# Reading an Interface: A Minibinder Against an SRPBCC Family Protein

The target is an SRPBCC family protein from Candidatus Aenigmatarchaeota archaeon: MAVLEIVDDCLAPERHIFLTYTGPNPWGVAEKITNLIEPFFHVSASGTGNDIINWDVVGDQISFYSHWWVKKKFSAHSTMKVDLRIIGKQHKTTGEGYFRLRITADLVTQFSTFGFLLKPLWYLYSYFFYNRIRRRFIERCREMLHRFRDELKEHYDLKYTEIPAGAVVG

The starting binder has 76 residues: SYRRRIRITADAPEALLPGVLPAVGESPERAAEIIRRARALVRELRAQVPPGERPDITIYVELTPDSIAVNAEIVQ

Computed backbone of the complex, before any changes:
């Protein structure tokens, strides 16, 4: 029995999308992300989660952290895995603060040779022809992440009339 | 440019590399280096296995246009 797994970084060479914001109601982006993930990525509740949420009040400041994951199958062999992480602070009463959002994504392609170890040429042949499909899925993954970033920037800018710092400000 | 990770688990995973590496687009020169490193690692791991046992081995390859990293381990 043999297992082959290939992981491609959808956002190479940058590896990350960073979005930063300073202004009113930075936590609002976390609520937006939570509501946007399922319809945007076309996944059900089983394909996503908000598995870590920290909300720490010290004096008049709230420090927050949140983590989301998305798992979307593109095919029997390829799955997109997205990781979203946010940190920030918000004043308890004024609502002023900041956030920094990091987005990463991988395309995971997997093949198994269960019960057919004696036919290695068939596995290599199938894998070779799948390569074009895998490349197309990498591009689709990249496009979806860029559109997700743009959706957040457009919606958040419209709501607060703010200019986000952009992905390259770290 | 790209960043790619390959993981192969089998009783002889190094035998699959000659087919996999061209399929993912590696040059013959880079593929030969990856294969050489993988074979050396697998040989060393197999020398540690008790006689009569043949455990699966996992090969890990991490690639960018500028770098090659190859590691291996016995599956336990």
């Amino acid at each position: 029995m043999a297992v082959l797994e290939i992981v491609d970084d959808c956002l190479a060479p940058e590896r990350h999308i960073f979005l930063t914001y300073t202004g009113p109601n930075p936590w609002g982006v976390a609520e937006k992300i939570t509501n946007l993930i399922e319809p945007f990525f076309h996944v059900s509740a089983s394909g996503t989660g908000n598995d870590i949420i920290n909300w720490d009040v010290v004096g008049d400041q709230i420090s927050f952290y949140s983590h989301w994951w998305v798992k979307k199958k593109f095919s029997a062999h390829s799955t997109m895995k997205v990781d979203l992480r946010i940190i920030g602070k918000q004043h308890k009463t004024t609502g002023e603060g900041y956030f920094r959002l990091r987005i990463t994504a991988d395309l995971v392609t997997q093949f198994s040779t269960f019960g057919f170890l004696l036919k290695p040429l068939w596995y290599l042949y199938s894998y070779f022809f799948y390569n074009r499909i895998r490349r197309r899925f990498i591009e689709r993954c990249r496009e979806m992440l860029h559109r997700f970033r743009d959706e957040l920037k457009e919606h958040y800018d419209l709501k607060y009339t703010e200019i986000p710092a952009g992905a390259v400000v770290g | 440019s790209y960043r790619r990770r390959i993981r192969i688990t089998a009783d002889a995973p190094e035998a699959l590399l000659p087919g996999v590496l061209p399929a993912v687009g590696e040059s013959p020169e880079r593929a030969a280096e990856i294969i050489r490193r993988a074979r050396a690692l697998v040989r060393e791991l197999r020398a540690q296995v008790p006689p009569g046992e043949r455990p699966d081995i996992t090969i890990y390859v991490e690639l960018t246009p500028d770098s090659i990293a190859v590691n291996a381990e016995i599956v336990q």

Structures and outcomes alike come from computer prediction, not measurement, and real binding may differ.

The site is an edge strand of the target (A2 to D9), with D106 beside it, a loop holding A12, P13 and R15, and a helix running from Y123 to R135. The binder's first strand pairs with the target strand through backbone H-bonds: R3 with D9, R5 with V7, R7 with E5, T9 with V3. Its first helix rests near L4, I6 and the target helix.

Each trial mutates the reference, meaning the best design so far. Mutations are carried forward only if the variant is predicted to be better.

## Trial 1: R4P/V20S

R4, on the binder's first strand, packs on the target's I6, forms a salt bridge with D8 and lies near the like-charged R134. V20, on the first helix, packs on L4 and Y127. Claim: the R4P/V20S variant is a better binder than the reference. Agree or disagree?

Disagree; it is predicted to bind much worse. The modelled binder shifts to another part of the target, where P4 packs on N50 and I53, and S20 makes a backbone H-bond to W55. One likely factor is that proline has no charge to offer D8, though the two mutations can't be separated. The reference stays.

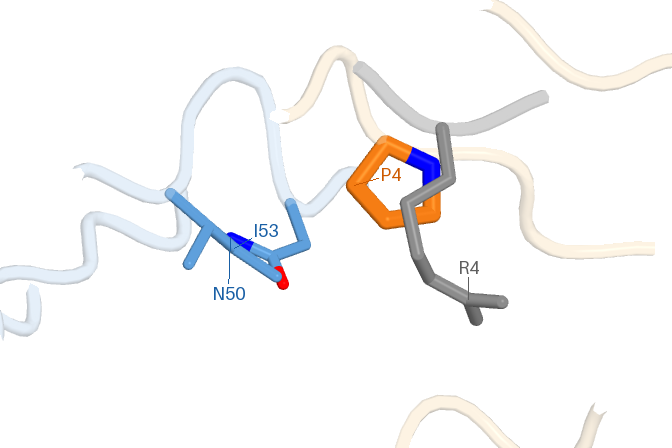
R4P, with the old binder laid onto the new pose: the old side chain is gray, the new one orange, and target residues N50 and I53 blue. Dashes in these pictures mark polar contacts in a single prediction; a bond that most other predictions lack is treated as absent in the text.

## Trial 2: S1D/V24T

S1, in the opening loop, makes only slight contact with the target's A12 and P13. V24, on the first helix, packs on I6. Does S1D/V24T make the binder bind the target better?

No, binding is predicted to be worse. D1 now packs on P13, but T24 has only light contact with I6, N131, R134 and R135. Threonine is more polar than valine, so it probably suits the nonpolar I6 less well. The reference is unchanged.

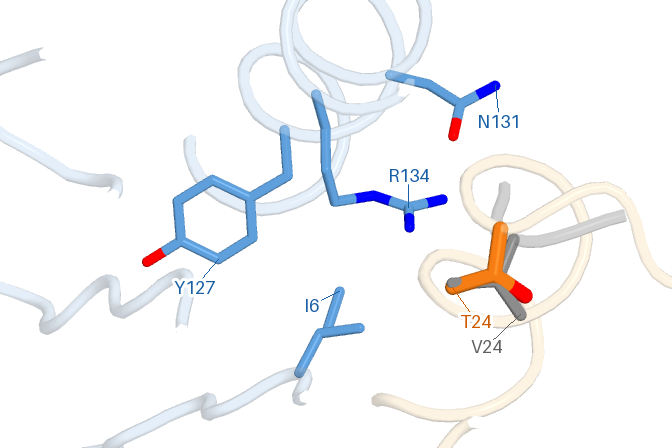
V24T, with target residues I6, Y127, N131 and R134.

## Trial 3: R7Q/A23V/G25A

R7 pairs with the target's E5 through its backbone, packs on it and forms a salt bridge with it. A23, on the first helix, packs on Y127 and F128 and makes a backbone H-bond to N131. G25, in a loop, just reaches R135. True or false: relative to the reference, R7Q/A23V/G25A would favor binding to the target?

False; it is expected to disfavor binding strongly. The binder lands elsewhere in the model: Q7 pairs through its backbone with I53 and W55, V23 has no lasting contact, and A25 only brushes T34. Neutral glutamine can't replace the salt bridge to E5, which may contribute, but three mutations changed together. None is kept.

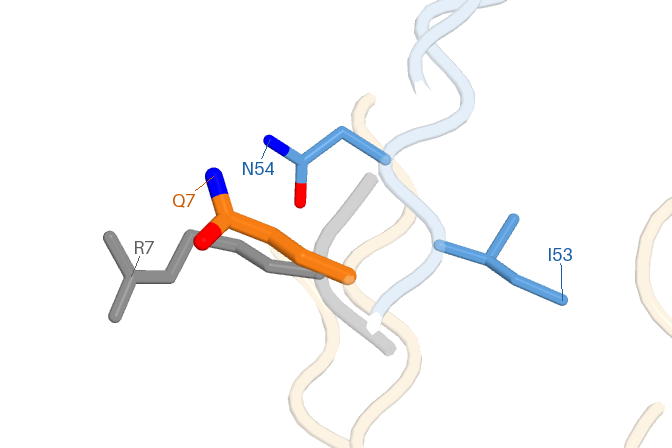
R7Q, with the old binder laid onto the new pose and target residues I53 and N54.

## Trial 4: I6V/I8L/A10S/E73R

Three of these positions lie on the first strand: I6 packs on the target's I6, I8 on L4, and A10 on A2. E73, on the third strand, has no steady contact with the target. Is binding to the target worse or better with I6V/I8L/A10S/E73R?

Better, by prediction. V6 has only slight contact with L4 and E5, L8 still packs on L4, S10 still packs on A2, and R73 remains clear of the target. These contacts don't explain the gain, and no single mutation can claim it. All four are carried into the new reference.

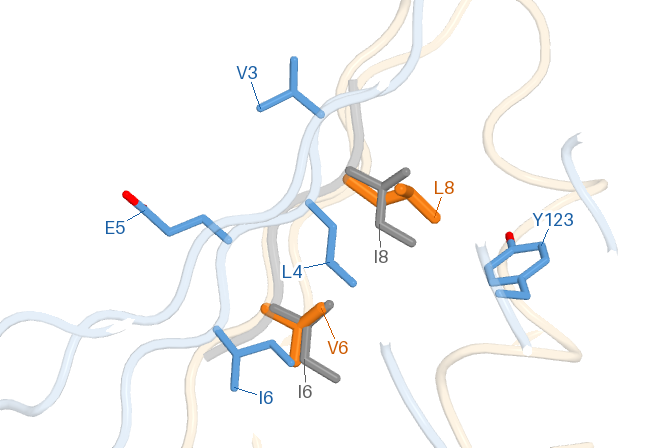
I6V and I8L, with target residues V3, L4, E5, I6 and Y123.

## Trial 5: I35T/N71D

I35 is on the second helix and N71 on the third strand; neither has steady contact with the target. Claim: the I35T/N71D variant is a better binder than the reference. Agree or disagree?

Agree, it is predicted to bind better. T35 and D71 don't touch the target either, and A23 even loses its backbone H-bond to N131. The cause must lie outside the listed contacts and stays open. Both mutations join the reference.

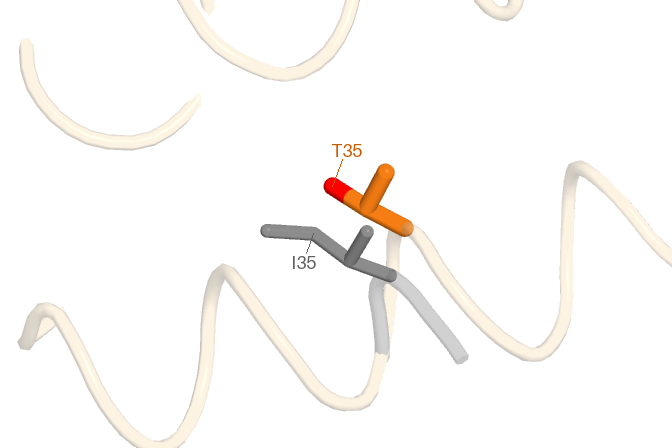
I35T, with no target residue close enough to be drawn.

## Trial 6: L8F/A23K

L8 packs on the target's L4, and A23 packs on Y127. Does L8F/A23K make the binder bind the target better?

No, it is predicted to bind much worse, despite added contacts. F8 packs on A2, V3 and L4; K23 packs on Y123 and S126, with backbone H-bonds to N131 and R134. Both new side chains are larger than the old ones, so crowding is a possible reason. The reference keeps L8 and A23.

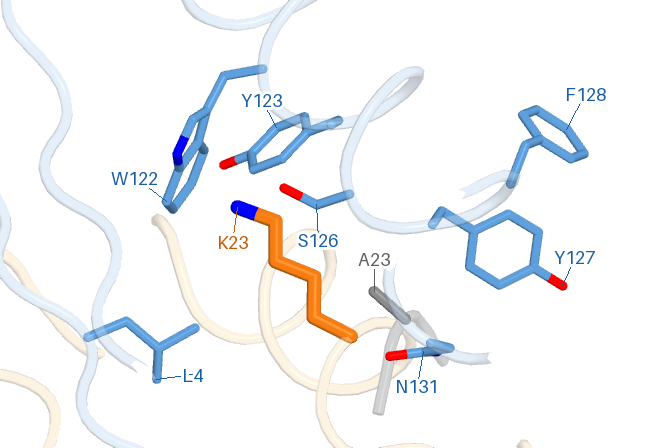
A23K, with target residues including L4, Y123, S126, Y127 and N131.

## Trial 7: R3Y/L8M/V20A

R3 pairs with the target's D9 through its backbone and packs on it, close to the like-charged R15. L8 and V20 both pack on L4. True or false: relative to the reference, R3Y/L8M/V20A would favor binding to the target?

False; it is predicted to disfavor binding strongly. The model finds no placement it trusts, so there are no new contacts to read. Alanine is smaller than valine and probably offers L4 less, but the three mutations can't be told apart. The reference stands.

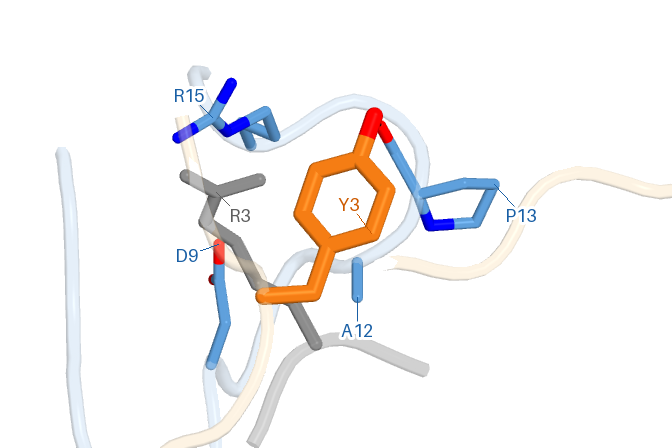
R3Y, with target residues D9, A12, P13 and R15.

## Trial 8: V6I/R73E

V6 lightly touches the target's L4 and E5, and R73 has no steady contact. Is binding to the target worse or better with V6I/R73E?

Neither; it is predicted to be about the same. I6 packs on the target's I6, while E73 stays clear of the target. Valine and isoleucine are both nonpolar and close in size, which may be why the swap matters little. The reference keeps V6 and R73.

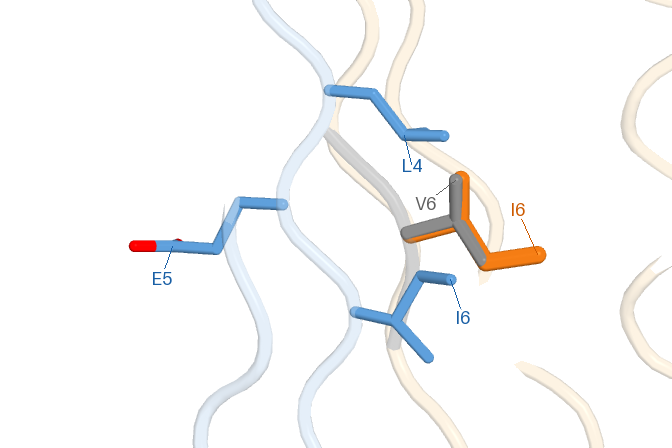
V6I, with target residues L4, E5 and I6.

## Trial 9: R4K/R5Y/T9A

R4 packs on the target's I6 and forms a salt bridge with D8. R5 pairs with V7 through its backbone, packs on it and forms a salt bridge with D106. T9 pairs with V3 through its backbone. Claim: the R4K/R5Y/T9A variant is a better binder than the reference. Agree or disagree?

Disagree; the model expects much worse binding. K4 packs on D8 without the salt bridge, Y5 keeps its hold on V7 but loses D106, and A9 keeps its backbone pairing. Uncharged tyrosine can't answer the acidic D106, a likely part of the loss. Nothing is carried forward.

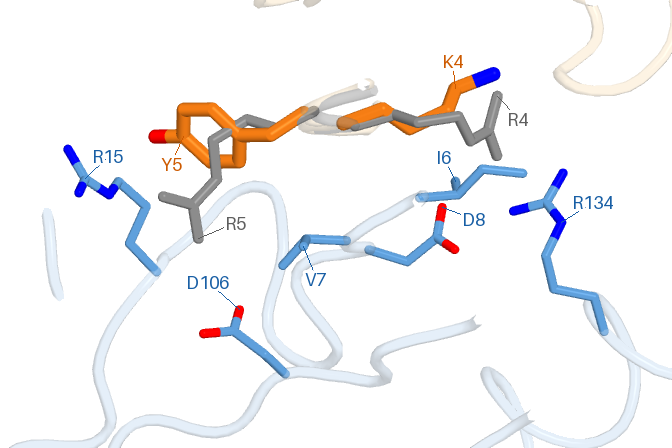
R5Y and R4K, with target residues I6, V7, D8, R15, D106 and R134.

## Trial 10: R4K/R7S/L8E/S10D

R4 serves the target's I6 and D8, R7 pairs with E5 and forms a salt bridge with it, L8 packs on L4, and S10 packs on A2. Does R4K/R7S/L8E/S10D make the binder bind the target better?

No, binding is predicted to be much worse, and the modelled pose is too uncertain to interpret. Putting a charged glutamate where leucine met nonpolar L4 is probably unfavorable, though four mutations share the result. The reference is kept.

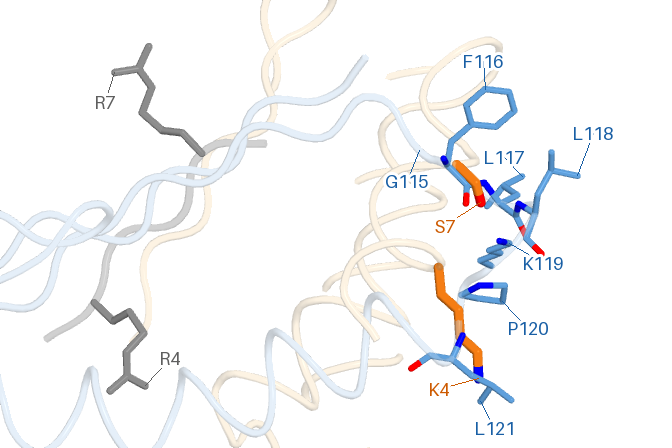
R4K and R7S, with the variant laid onto the earlier design's pose and target residues G115 to L121.

## Trial 11: R3K/S10N

R3 pairs with the target's D9 and packs on it; S10 packs on A2. True or false: relative to the reference, R3K/S10N would favor binding to the target?

False; it is predicted to disfavor binding strongly. K3 keeps the backbone pairing but not the packing. N10 still packs on A2, and its side chain H-bonds to the backbone of M1. V20 gains Y127 and A23 regains N131, while S1 loses P13 and R5 loses its salt bridge with D106. That lost charge pairing may outweigh the gains. Neither mutation is kept.

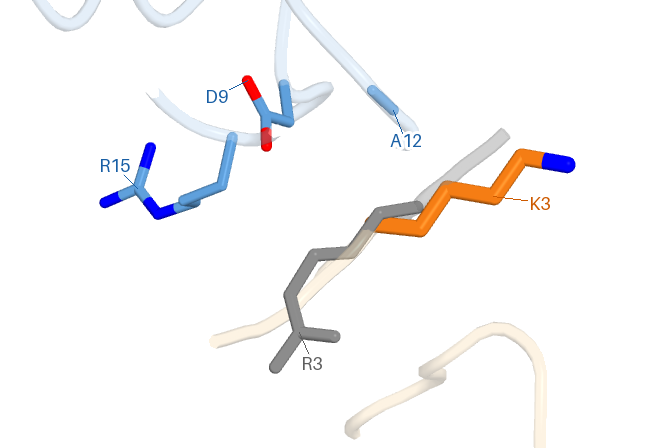
R3K, with target residues D9, A12 and R15.

## Trial 12: R4F/L16Y/A23V

R4 packs on the target's I6 and bridges to D8, L16 on the first helix slightly touches A2, and A23 packs on Y127. Is binding to the target worse or better with R4F/L16Y/A23V?

Worse, and by a large margin, according to the prediction. No dependable pose emerges. Phenylalanine has no charge for D8, which may matter, but the mutations aren't isolated. The reference remains.

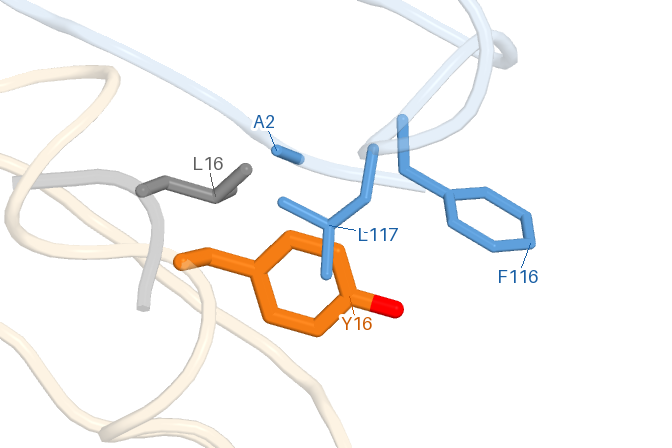
L16Y, with the variant laid onto the earlier design's pose and target residues A2, F116 and L117.

## Trial 13: V24T/T35L

V24 packs on the target's I6; T35 touches nothing on the target. Claim: the V24T/T35L variant is a better binder than the reference. Agree or disagree?

Disagree; it is predicted to bind much worse. T24 has no steady contact, and neither does L35. As before, threonine's polarity probably suits I6 poorly, though T35L may also contribute. Both are dropped.

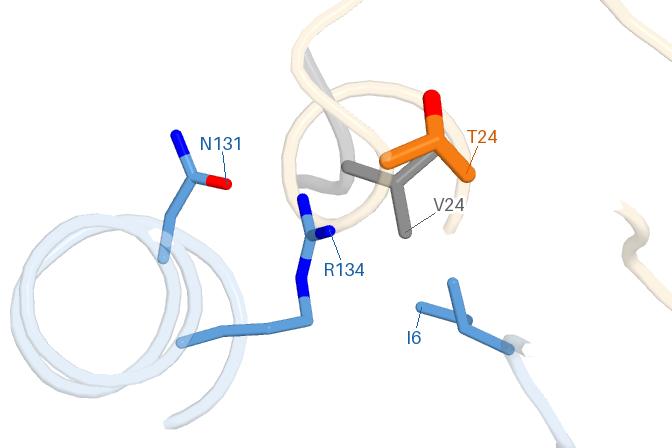
V24T, with target residues I6, N131 and R134.

## Trial 14: Y2R/R4K/R5K

Y2, in the opening loop, grazes the target's A12. R4 bridges to D8, and R5 packs on V7 and bridges to D106. Does Y2R/R4K/R5K make the binder bind the target better?

No, it is predicted to bind much worse. R2 packs on A12, but K4 only lightly meets I6, V7 and D8, and K5 keeps just its backbone pairing with V7. S1 loses P13, and R3 loses its pairing with D9. Lysine is positive too, so charge alone is apparently not enough here. The reference holds.

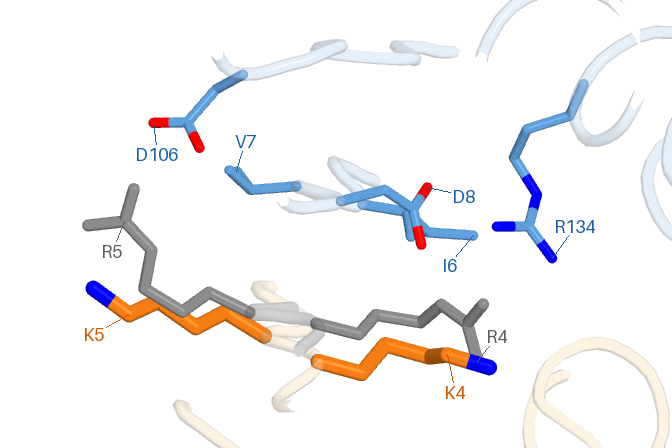
R5K and R4K, with target residues I6, V7, D8, D106 and R134.

## Trial 15: R5Q/R7Q/A15P

R5 bridges to the target's D106 and R7 to E5, both also pairing through their backbones. A15, on the first helix, has no steady contact. True or false: relative to the reference, R5Q/R7Q/A15P would favor binding to the target?

False; the prediction is for much weaker binding, with no pose firm enough to read. Glutamine is neutral and can't replace either salt bridge, a likely factor alongside the untested effect of A15P alone. The reference is unchanged.

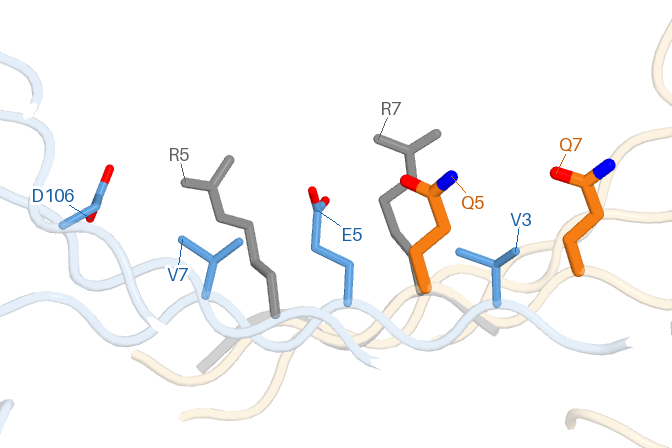
R5Q and R7Q, with the variant laid onto the earlier design's pose and target residues V3, E5, V7 and D106.

## Trial 16: V6I/D11N/P22L

V6 lightly touches the target's L4 and E5. D11, in a loop, and P22, on the first helix, have no steady contact. Is binding to the target worse or better with V6I/D11N/P22L?

Better, by prediction. I6 packs on the target's I6, while N11 and L22 stay clear of it. Nearby, V20 gains Y127, and A23 and V24 gain backbone H-bonds to N131 and R135. V6I brought no gain in trial 8, so D11N or P22L probably matters; proline fits poorly within helices, which may be part of it. All three are carried forward.

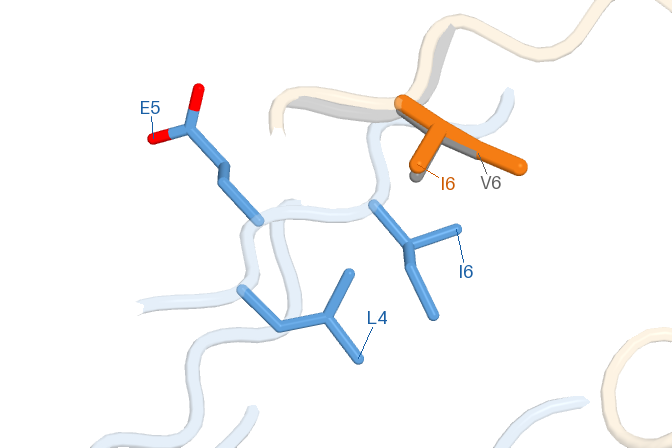
V6I, with target residues L4, E5 and I6.

## The final design

The variant from trial 16 is the overall best, predicted to bind far better than the starting design: SYRRRIRLTSNAPEALLPGVLLAVGESPERAAEITRRARALVRELRAQVPPGERPDITIYVELTPDSIAVDARIVQ

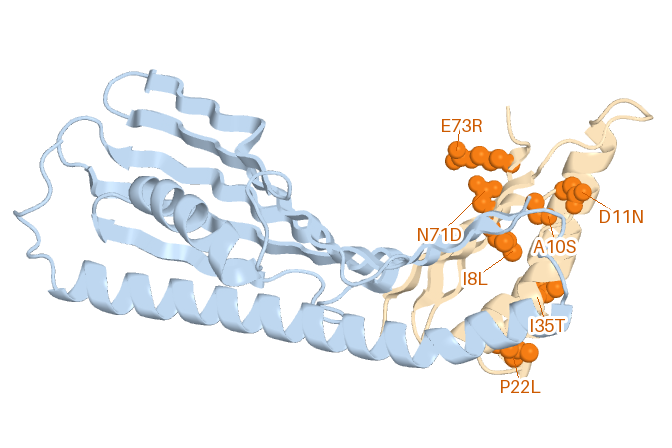
The whole final complex, with the target pale blue, the binder pale orange, and side chains that differ from the start shown as orange spheres.

## What this target wants from a binder

The predictions favor a first strand that pairs with the target's edge strand and carries arginine at positions 3, 4, 5 and 7. R4, R5 and R7 answer the acidic D8, D106 and E5, while R3 packs on D9. Every variant that replaced one of these arginines was predicted to be far worse, including those with lysine, though always alongside other mutations.

Between the arginines, the strand needs nonpolar or small side chains. Position 6 accepts isoleucine or valine against I6. Leucine suits position 8, facing L4; phenylalanine, methionine and glutamate appeared only in losing combinations. Position 10, against A2, does well with serine, while asparagine and aspartate fared badly in company.

On the helix, the predictions favor valine at 20 and 24, and alanine at 23, beside Y127. Smaller or more polar replacements at 20, threonine at 24, and bulkier side chains at 23 are best avoided, with the same caution about combined mutations.

Finally, contacts aren't everything. Changes at positions 11, 22, 35, 71 and 73, away from the target, came with predicted gains that the interface only partly explains, so such positions deserve testing too.